# A helical minibinder at the surface of a MarR family regulator

The starting design was a minibinder of 94 residues in three helices, with helices 1 and 2 lying against its target, a MarR family winged helix-turn-helix transcriptional regulator from Actinomycetes. Every structure and binding outcome described here was computed, not measured.

Target sequence: MSASVSDVAKTMWDFVYAYDAAYDRAARVCGLSASQACLLKAVSDGPSTMGQLATDLLCDASNVTQLVNRLETKGLVTRRVGHLDRRSKTVHITSAGAMLHREVTEAFSFPHEALGCLTPRQQETLADLLSVISGGSDRDMTRPVQA

Starting binder sequence: NEEEEEEIIIKILIVFFEVGEERLLKIFRKLKKNPGDEFLLRFAKRVFFRLQKIFKKLEKRKRNPEILKEFKKVLKILEKMVKKFEKMFAKANQ

The two are predicted to dock like this:
Amino acid sequence: MSASVSDVAKTMWDFVYAYDAAYDRAARVCGLSASQACLLKAVSDGPSTMGQLATDLLCDASNVTQLVNRLETKGLVTRRVGHLDRRSKTVHITSAGAMLHREVTEAFSFPHEALGCLTPRQQETLADLLSVISGGSDRDMTRPVQA
Amino acid sequence: NEEEEEEIIIKILIVFFEVGEERLLKIFRKLKKNPGDEFLLRFAKRVFFRLQKIFKKLEKRKRNPEILKEFKKVLKILEKMVKKFEKMFAKANQ
């Protein structure tokens, strides 16, 4: 007996809320706002431009600048002028920033624990269904939901 | 068959959009009472972004043009509300 699509949608939106709330708590345990933690994650695998960060974090350029300023003051990121394009500034994570990002990731256990209760077959089914809904194959459930 | 799967996907996307809109409106009511809440504002913006993504998926499938027109109007209203609450958040945290 399957639940109605409306019931599934409600449960899924409640899951997204719980996911984001758990991430906010993990960031706060590490002394960061959720926005600061998201920025560290966004640059953890490589530098990003200020424009890319504005898009990824869903905030305007002045808010990104303020956020980067605060993280740079904390020694967690640095800004660099692009080698071939001086008008393009990129934000780079520091060793301290990478360490703090890892701490946030370790404190953020909600999606792994929730998924661990599923059988491998159930995990495959869920991944297929989420892929259809999201329009992509982002299988990393430890990352915040992005644009 | 592929046509039946397509109809199921479209129905799911429509329902997810409608339920997501309801959730976002509830968040806006909470933000009106507590405009300085960073988590609620951040979550509202993420929900709005997800609704835009659902709309784009529906738009690509080129089915149900009246629903697409309605959802586009809804997104314009929600965008204005997000911008309103962003302004209120900035004032509350000055």
């Amino acid at each position: 007996m399957s639940a109605s699509v409306s019931d599934v949608a409600k449960t899924m939106w409640d899951f997204v809320y719980a996911y984001d709330a758990a991430y906010d708590r993990a960031a706060r345990v590490c002394g960061l706002s959720a926005s600061q933690a998201c920025l560290l994650k966004a640059v953890s695998d490589g530098p990003s431009t200020m424009g890319q960060l504005a898009t990824d974090l869903l905030c305007d350029a002045s808010n990104v600048t303020q956020l980067v300023n605060r993280l740079e003051t904390k020694g967690l990121v640095t800004r660099r002028v692009g080698h071939l394009d001086r008008r393009s500034k990129t934000v780079h994570i520091t060793s301290a920033g990478a360490m703090l990002h890892r701490e946030v990731t370790e404190a953020f256990s909600f999606p792994h624990e929730a998924l661990g209760c599923l059988t491998p077959r159930q995990q495959e089914t869920l991944a297929d269904l989420l892929s259809v809904i999201s329009g992509g194959s982002d299988r990393d459930m430890t990352r915040p939901v992005q644009a | 068959n592929e046509e039946e799967e397509e109809e199921i996907i479209i129905k799911i996307l429509i329902v997810f959009f409608e339920v997501g809109e309801e959730r976002l409106l509830k968040i806006f009511r909470k933000l009106k009472k507590n405009p300085g809440d960073e988590f609620l504002l951040r979550f509202a913006k993420r929900v709005f972004f997800r609704l835009q993504k659902i709309f784009k998926k529906l738009e690509k499938r080129k089915r149900n043009p009246e629903i697409l027109k309605e959802f586009k109007k809804v997104l314009k209203i929600l965008e204005k509300m997000v911008k309103k609450f962003e302004k209120m958040f900035a004032k509350a945290n000055q």

On binder helix 1, I12, V15, F16 and V19 covered the helical stretch from target V5 to W13, and R23 formed a salt bridge with target D14. On helix 2, F39 and F43 continued along target V16 to D24, while V47, R50 and L51 gathered around target W13. Binder R46 paired with target D20, and K45 hydrogen-bonded to the backbone of target L58.

Each mutant was built on the incumbent, the best design up to that point, and compared with it. Residues belong to the binder unless marked as the target's.

## The helix 2 face

The pair L51->I and A90->V was predicted to be deleterious. L51 had rested against target W13, whereas I51 made no stable contact, and position 90 on helix 3 made none in either form. Isoleucine branches closer to the backbone and may have failed to reach the indole ring, although the two mutations were not separated.

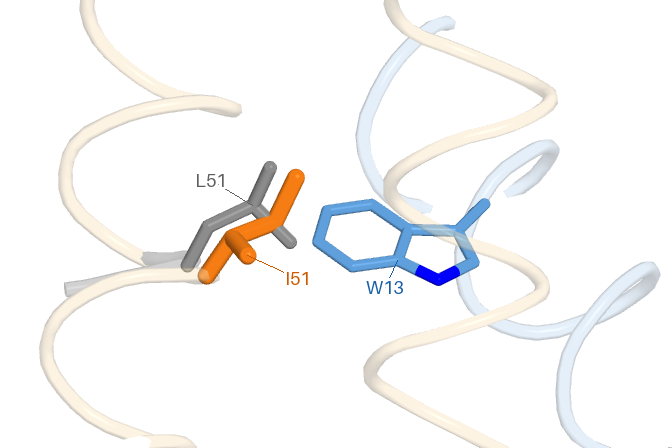
L51->I beside target W13, with the old side chain in gray, the new one in orange and the target in blue. Throughout, dashed lines are the polar contacts of just the one model drawn; a bond that most other predictions lack is treated as absent in the text.

With E21->K, E38->D and V47->A, predicted affinity rose, and this mutant became the incumbent. E38 had only grazed target R28, S33 and S35. In a shifted pose, D38 met target S33 and hydrogen-bonded to the backbone of target A34 and S35, as well as to the S35 side chain. A47 still touched target W13, and position 21 remained out of contact. Elsewhere, I27 reached target Y17, while R46 lost its packing against target D20 but kept the salt bridge. The shorter acid plausibly placed its carboxylate better, but the gain belonged to all three mutations as a set.

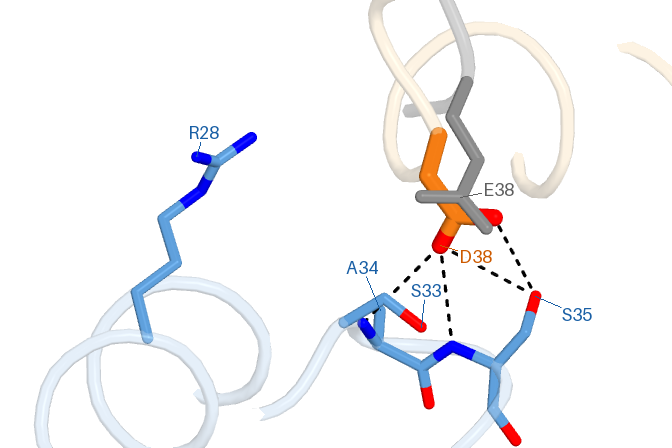
E38->D with target R28, S33, A34 and S35.

F39->M had a strongly negative predicted effect. The phenyl ring had spanned target Y17, D20, A21 and D24, of which methionine retained only D24. D38 also lost part of its hold on target S33 and S35, and a new salt bridge from R42 to target D24 did not compensate. A flexible chain apparently could not replace a broad, rigid ring on this surface.

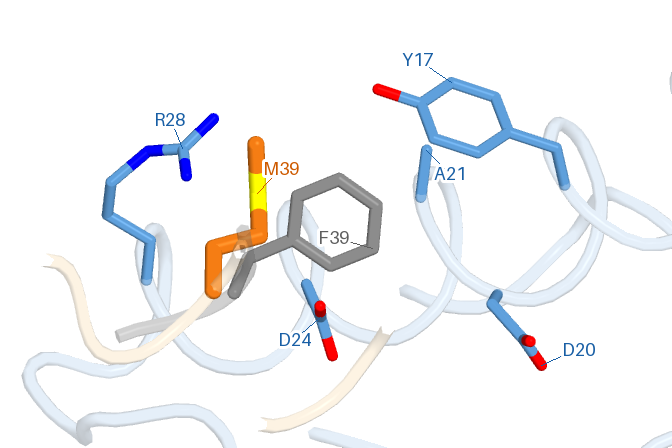
F39->M with target Y17, D20, A21, D24 and R28.

The combination of R46->I, A47->S and R50->M was predicted to be neutral and was not retained. I46 gave up the salt bridge to target D20, and S47 scarcely reached target W13. M50 lay against both target W13 and V16, where the incumbent's R50 had met only W13. Either the added nonpolar packing offset the losses, or none of these contacts mattered much.

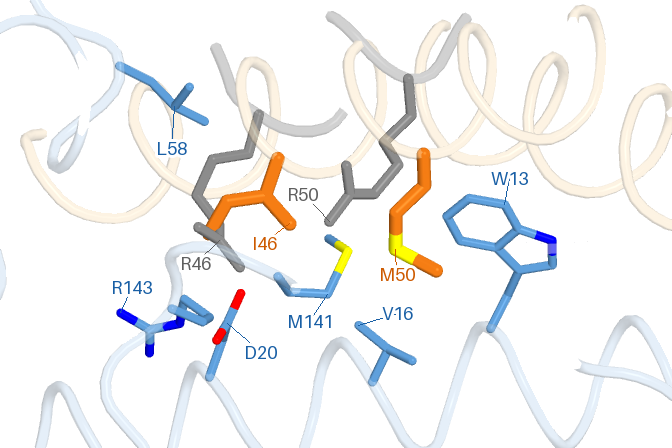
R50->M and R46->I with target W13, V16, D20, L58, M141 and R143.

Predicted affinity fell steeply with F39->K and R46->F. Lysine kept only a glancing contact with target Y17. F46 exchanged the salt bridge for packing against target D20, D24, A34, V145 and A147, but the pose moved and helix 1 lost contacts with target V5, K10 and Y17. Removal of the F39 ring was a likely contributor, given the methionine result.

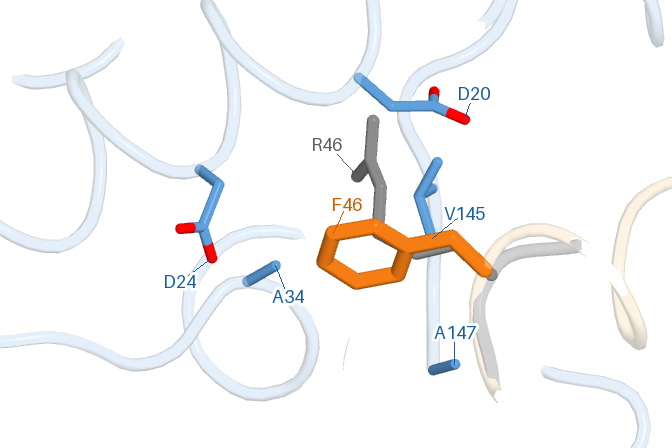
R46->F with target D20, D24, A34, V145 and A147, the old binder superposed on the new pose.

K57->D left predicted affinity essentially unchanged, and the incumbent stood. Although K57 had touched target I133 and G135 in the starting design, it had no persistent partner in the incumbent, and neither did D57. This probably explained why the charge could be reversed.

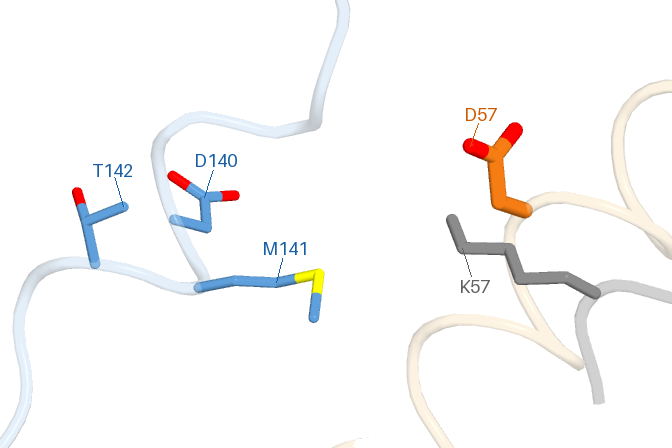
K57->D with target D140, M141 and T142.

R46->Q was expected neither to help nor to hurt, and was not adopted. Glutamine lost the ion pair with target D20 and leaned against target L58 instead. As with the I46 mutant, the salt bridge appeared dispensable, perhaps because pairing charges also means stripping water from them.

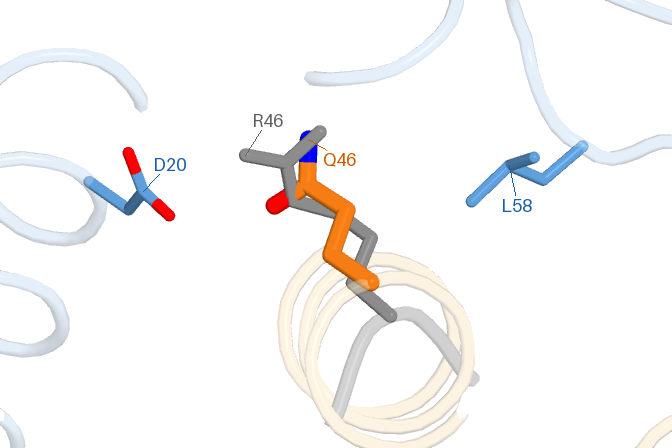
R46->Q with target D20 and L58.

## Along helix 1

I27->K was predicted to be strongly deleterious. I27 had lain against target Y17, and the mutant could not be placed on the target with confidence. A charged group may have been poorly tolerated beside the tyrosine ring or within the binder's own fold, but no reliable contacts were available to distinguish these explanations.

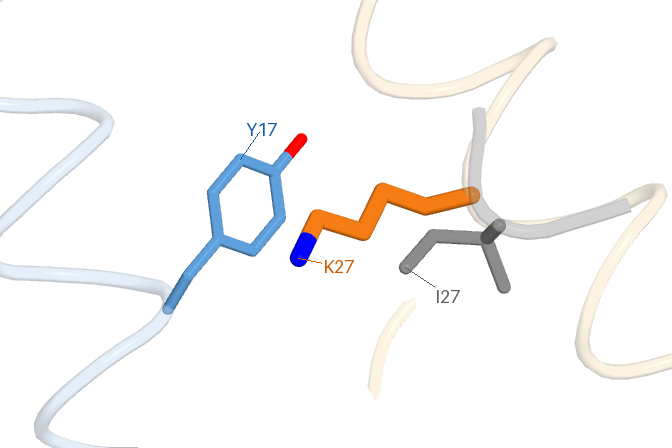
I27->K beside target Y17.

Together, G20->A, R46->Y and R61->K were expected to hurt binding badly. No dependable pose emerged. In the incumbent, G20 had just brushed target W13, R46 had paired with target D20, and R61 had lacked a stable partner. Since that salt bridge had seemed expendable, crowding by the new methyl group or the tyrosine ring was a more plausible cause, though an untested one.

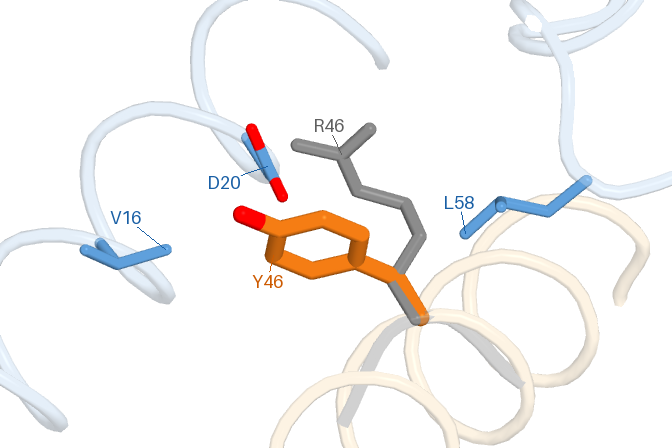
R46->Y with target V16, D20 and L58, the mutant superposed on the incumbent's pose.

For L13->I, V15->F and G20->M, the predicted effect was large and negative, and the binding mode became uncertain. V15 had fitted against target V5 and S6, G20 had sat at the edge of target W13, and L13 had made no lasting target contact. Two of the mutations added considerable bulk facing the target, which may have kept helix 1 from seating.

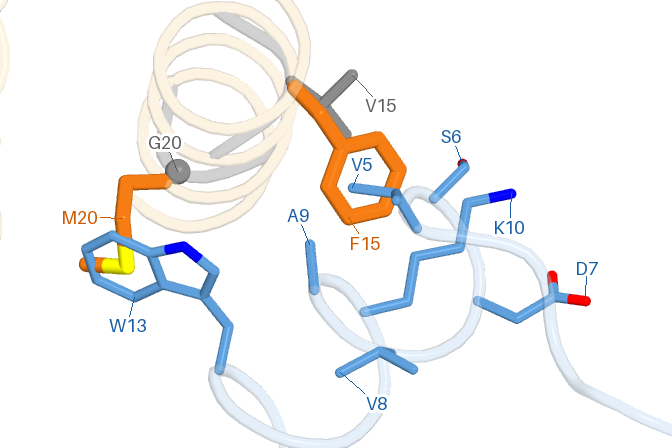
V15->F and G20->M with target V5, S6, D7, V8, A9, K10 and W13, the mutant superposed on the incumbent's pose.

## The interface phenylalanines and their neighbours

A mutant carrying I12->V, D38->E and F39->L showed a sharp fall in predicted affinity. It had no reliable pose. The mutations shortened the side chain against target V5, lengthened the acid bonded to target A34 and S35, and removed the ring lying between target Y17 and D24. Any of these could have contributed.

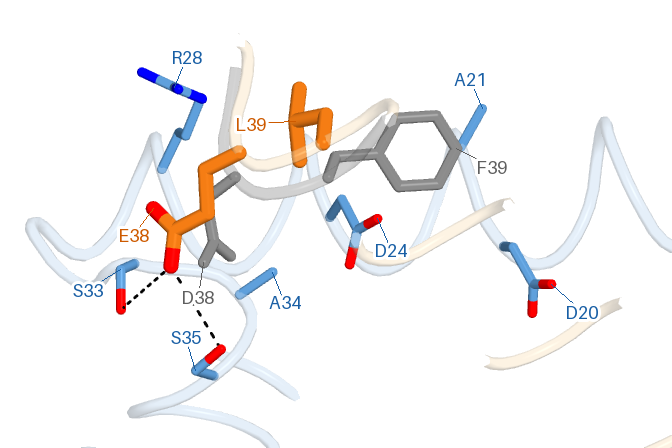
F39->L and D38->E with target D20, A21, D24, R28, S33, A34 and S35.

F49->W was predicted to be neutral, so F49 stayed. Tryptophan preserved the contact with target L58 and also reached target M141, while R23 lost its packing against target K10. Both partners of W49 lay in loops, where extra contact may have been worth little.

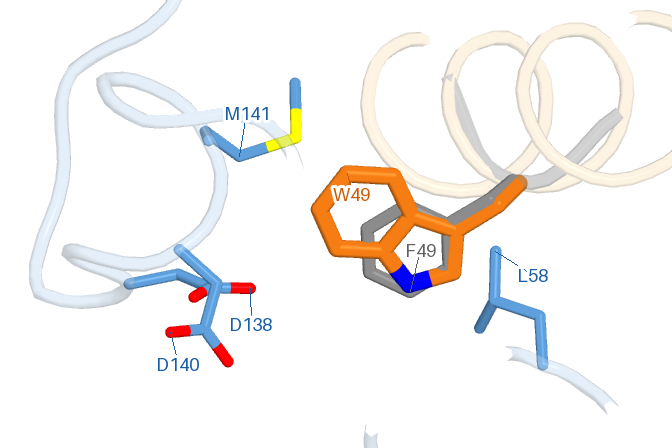
F49->W with target L58, D138, D140 and M141, the old binder superposed on the new pose.

On its own, F39->L was expected to hurt severely. Like methionine, leucine held on to target D24 but lost target Y17, D20 and A21. The pose shifted, and although F43 gained target A21, D38 lost its contact with target S33 and its bond to the backbone of target A34. Both single substitutions thus suggested that position 39 needed the shape of an aromatic ring as well as hydrophobicity.

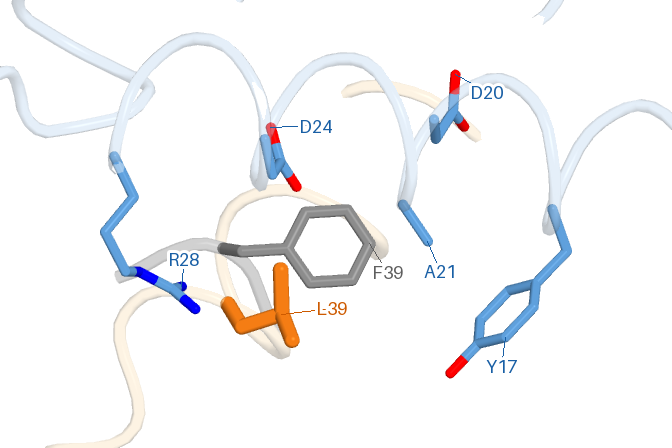
F39->L with target Y17, D20, A21, D24 and R28.

F16->Q, A47->K and F49->V had a strongly negative predicted effect, leaving no trustworthy model of the complex. F16 had covered target A9 and M12, A47 had touched target W13, and F49 had met target L58. Placing polar or charged groups against these nonpolar surfaces was a plausible cost, but it could not be separated from the shortening at position 49.

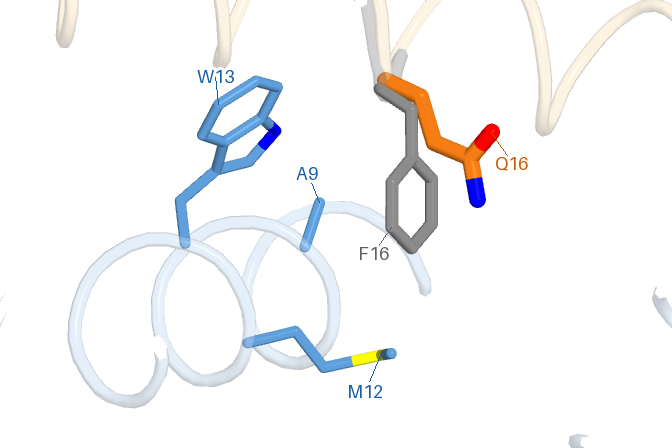
F16->Q with target A9, M12 and W13, the mutant superposed on the incumbent's pose.

With K30->I, D38->S and F43->L, predicted affinity fell far below the incumbent's. The mutant could not be confidently positioned. K30 had only skimmed target Y17, whereas D38 had hydrogen-bonded to target A34 and S35, and F43 had covered target V16, Y17 and D20. Loss of the carboxylate, the ring or both was the likelier explanation.

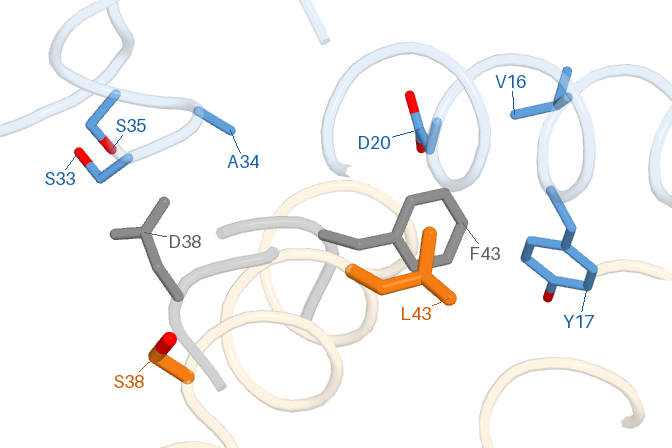
F43->L and D38->S with target V16, Y17, D20, S33, A34 and S35.

F16->L was predicted to be beneficial and was carried forward. Leucine kept the same packing against target A9 and M12 and the backbone hydrogen bond with target W13. Elsewhere, K57 gained a hydrogen bond to the backbone of target S134, while R23 lost packing against target K10 and W13, and I27 left target Y17. The smaller nonpolar side chain may have fitted more easily, but the contacts did not clearly explain the gain.

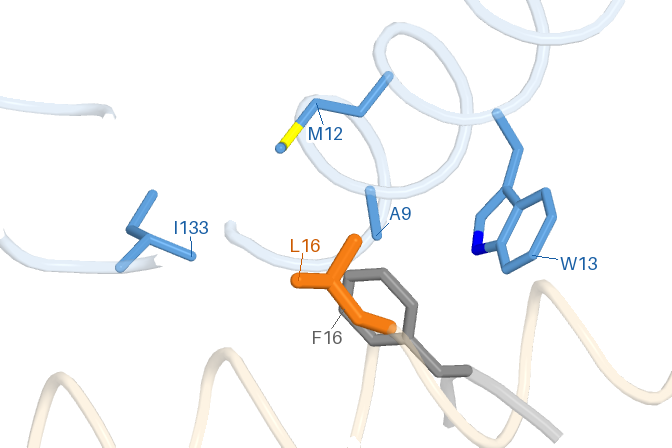
F16->L with target A9, M12, W13 and I133.

## Contacts across the helical bundle

V19->M with D38->V was predicted to be highly deleterious, and no credible pose was found. V19 had nestled among target A9, K10 and W13, where methionine may have been too long. D38, despite lying near the like charge of target D24, had made hydrogen bonds to target S35 that a valine side chain could not form. The share of each mutation remained unknown.

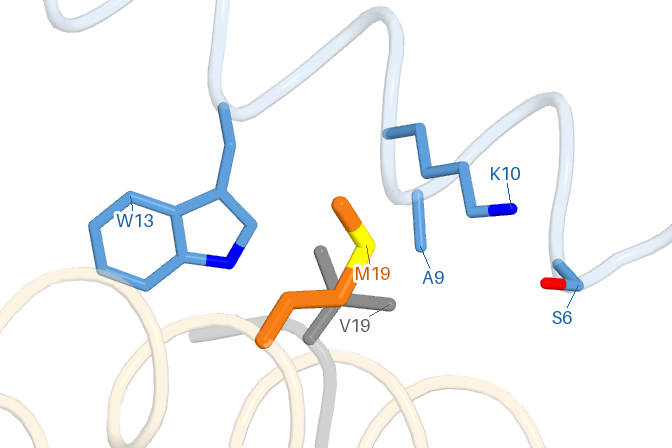
V19->M with target S6, A9, K10 and W13.

L40->H with A90->V was expected to help, and this mutant became the incumbent. L40 had made no stable target contact, whereas H40 both packed against target Y17 and hydrogen-bonded to it, as a polar aromatic ring can. A90 had only grazed target Q66, but V90 met target N63 and formed a backbone hydrogen bond with target Q66. In addition, E86 engaged target C59 and D60, and R23 regained target W13. Neither mutation could be credited alone, and V90 had made no stable contact when paired earlier with I51.

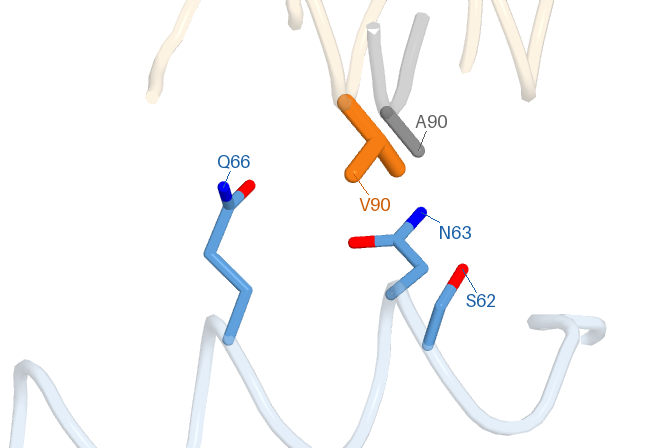
A90->V with target S62, N63 and Q66.

## The assembled interface

The best design overall carried F16->L, E21->K, E38->D, L40->H, V47->A and A90->V. Its predicted binding was far better than that of the starting design, and its interface was modelled with confidence.

Final binder sequence: NEEEEEEIIIKILIVLFEVGKERLLKIFRKLKKNPGDDFHLRFAKRAFFRLQKIFKKLEKRKRNPEILKEFKKVLKILEKMVKKFEKMFVKANQ

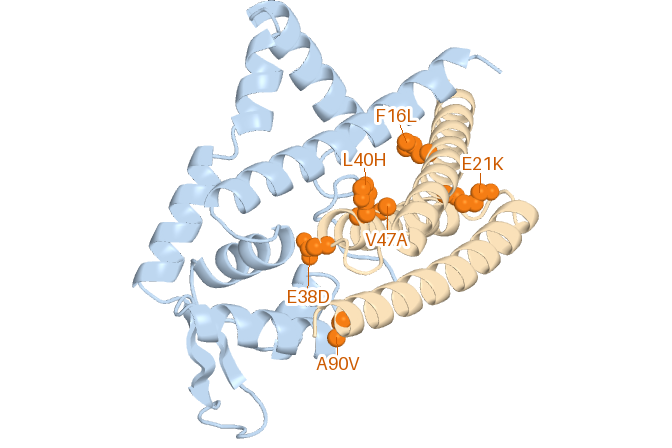
The whole final complex, with the target in pale blue, the binder in pale orange and side chains that differ from the start as orange spheres.

The predictions favored a binder that closely covered the helical surface from target V5 to D24. On helix 1, this meant compact nonpolar side chains at positions 12, 15, 16 and 19, with leucine preferred to phenylalanine at 16, and isoleucine to lysine at 27. On helix 2, the clearest requirement was the phenylalanine ring at 39. Combined mutations gave less direct support to phenylalanine at 43, leucine at 51 against target W13, aspartate at 38 bonding to target A34 and S35, histidine at 40 beside target Y17, and valine at 90 against target N63.

Positions 46, 49, 50 and 57 each accepted some substitution without a predicted gain. The predictions argued against replacing the ring at 39 with an aliphatic chain or placing lysine at 27. With less certainty, they also disfavored added bulk at 15, 19 and 20, glutamine at 16 together with lysine at 47, and loss of the short carboxylate at 38.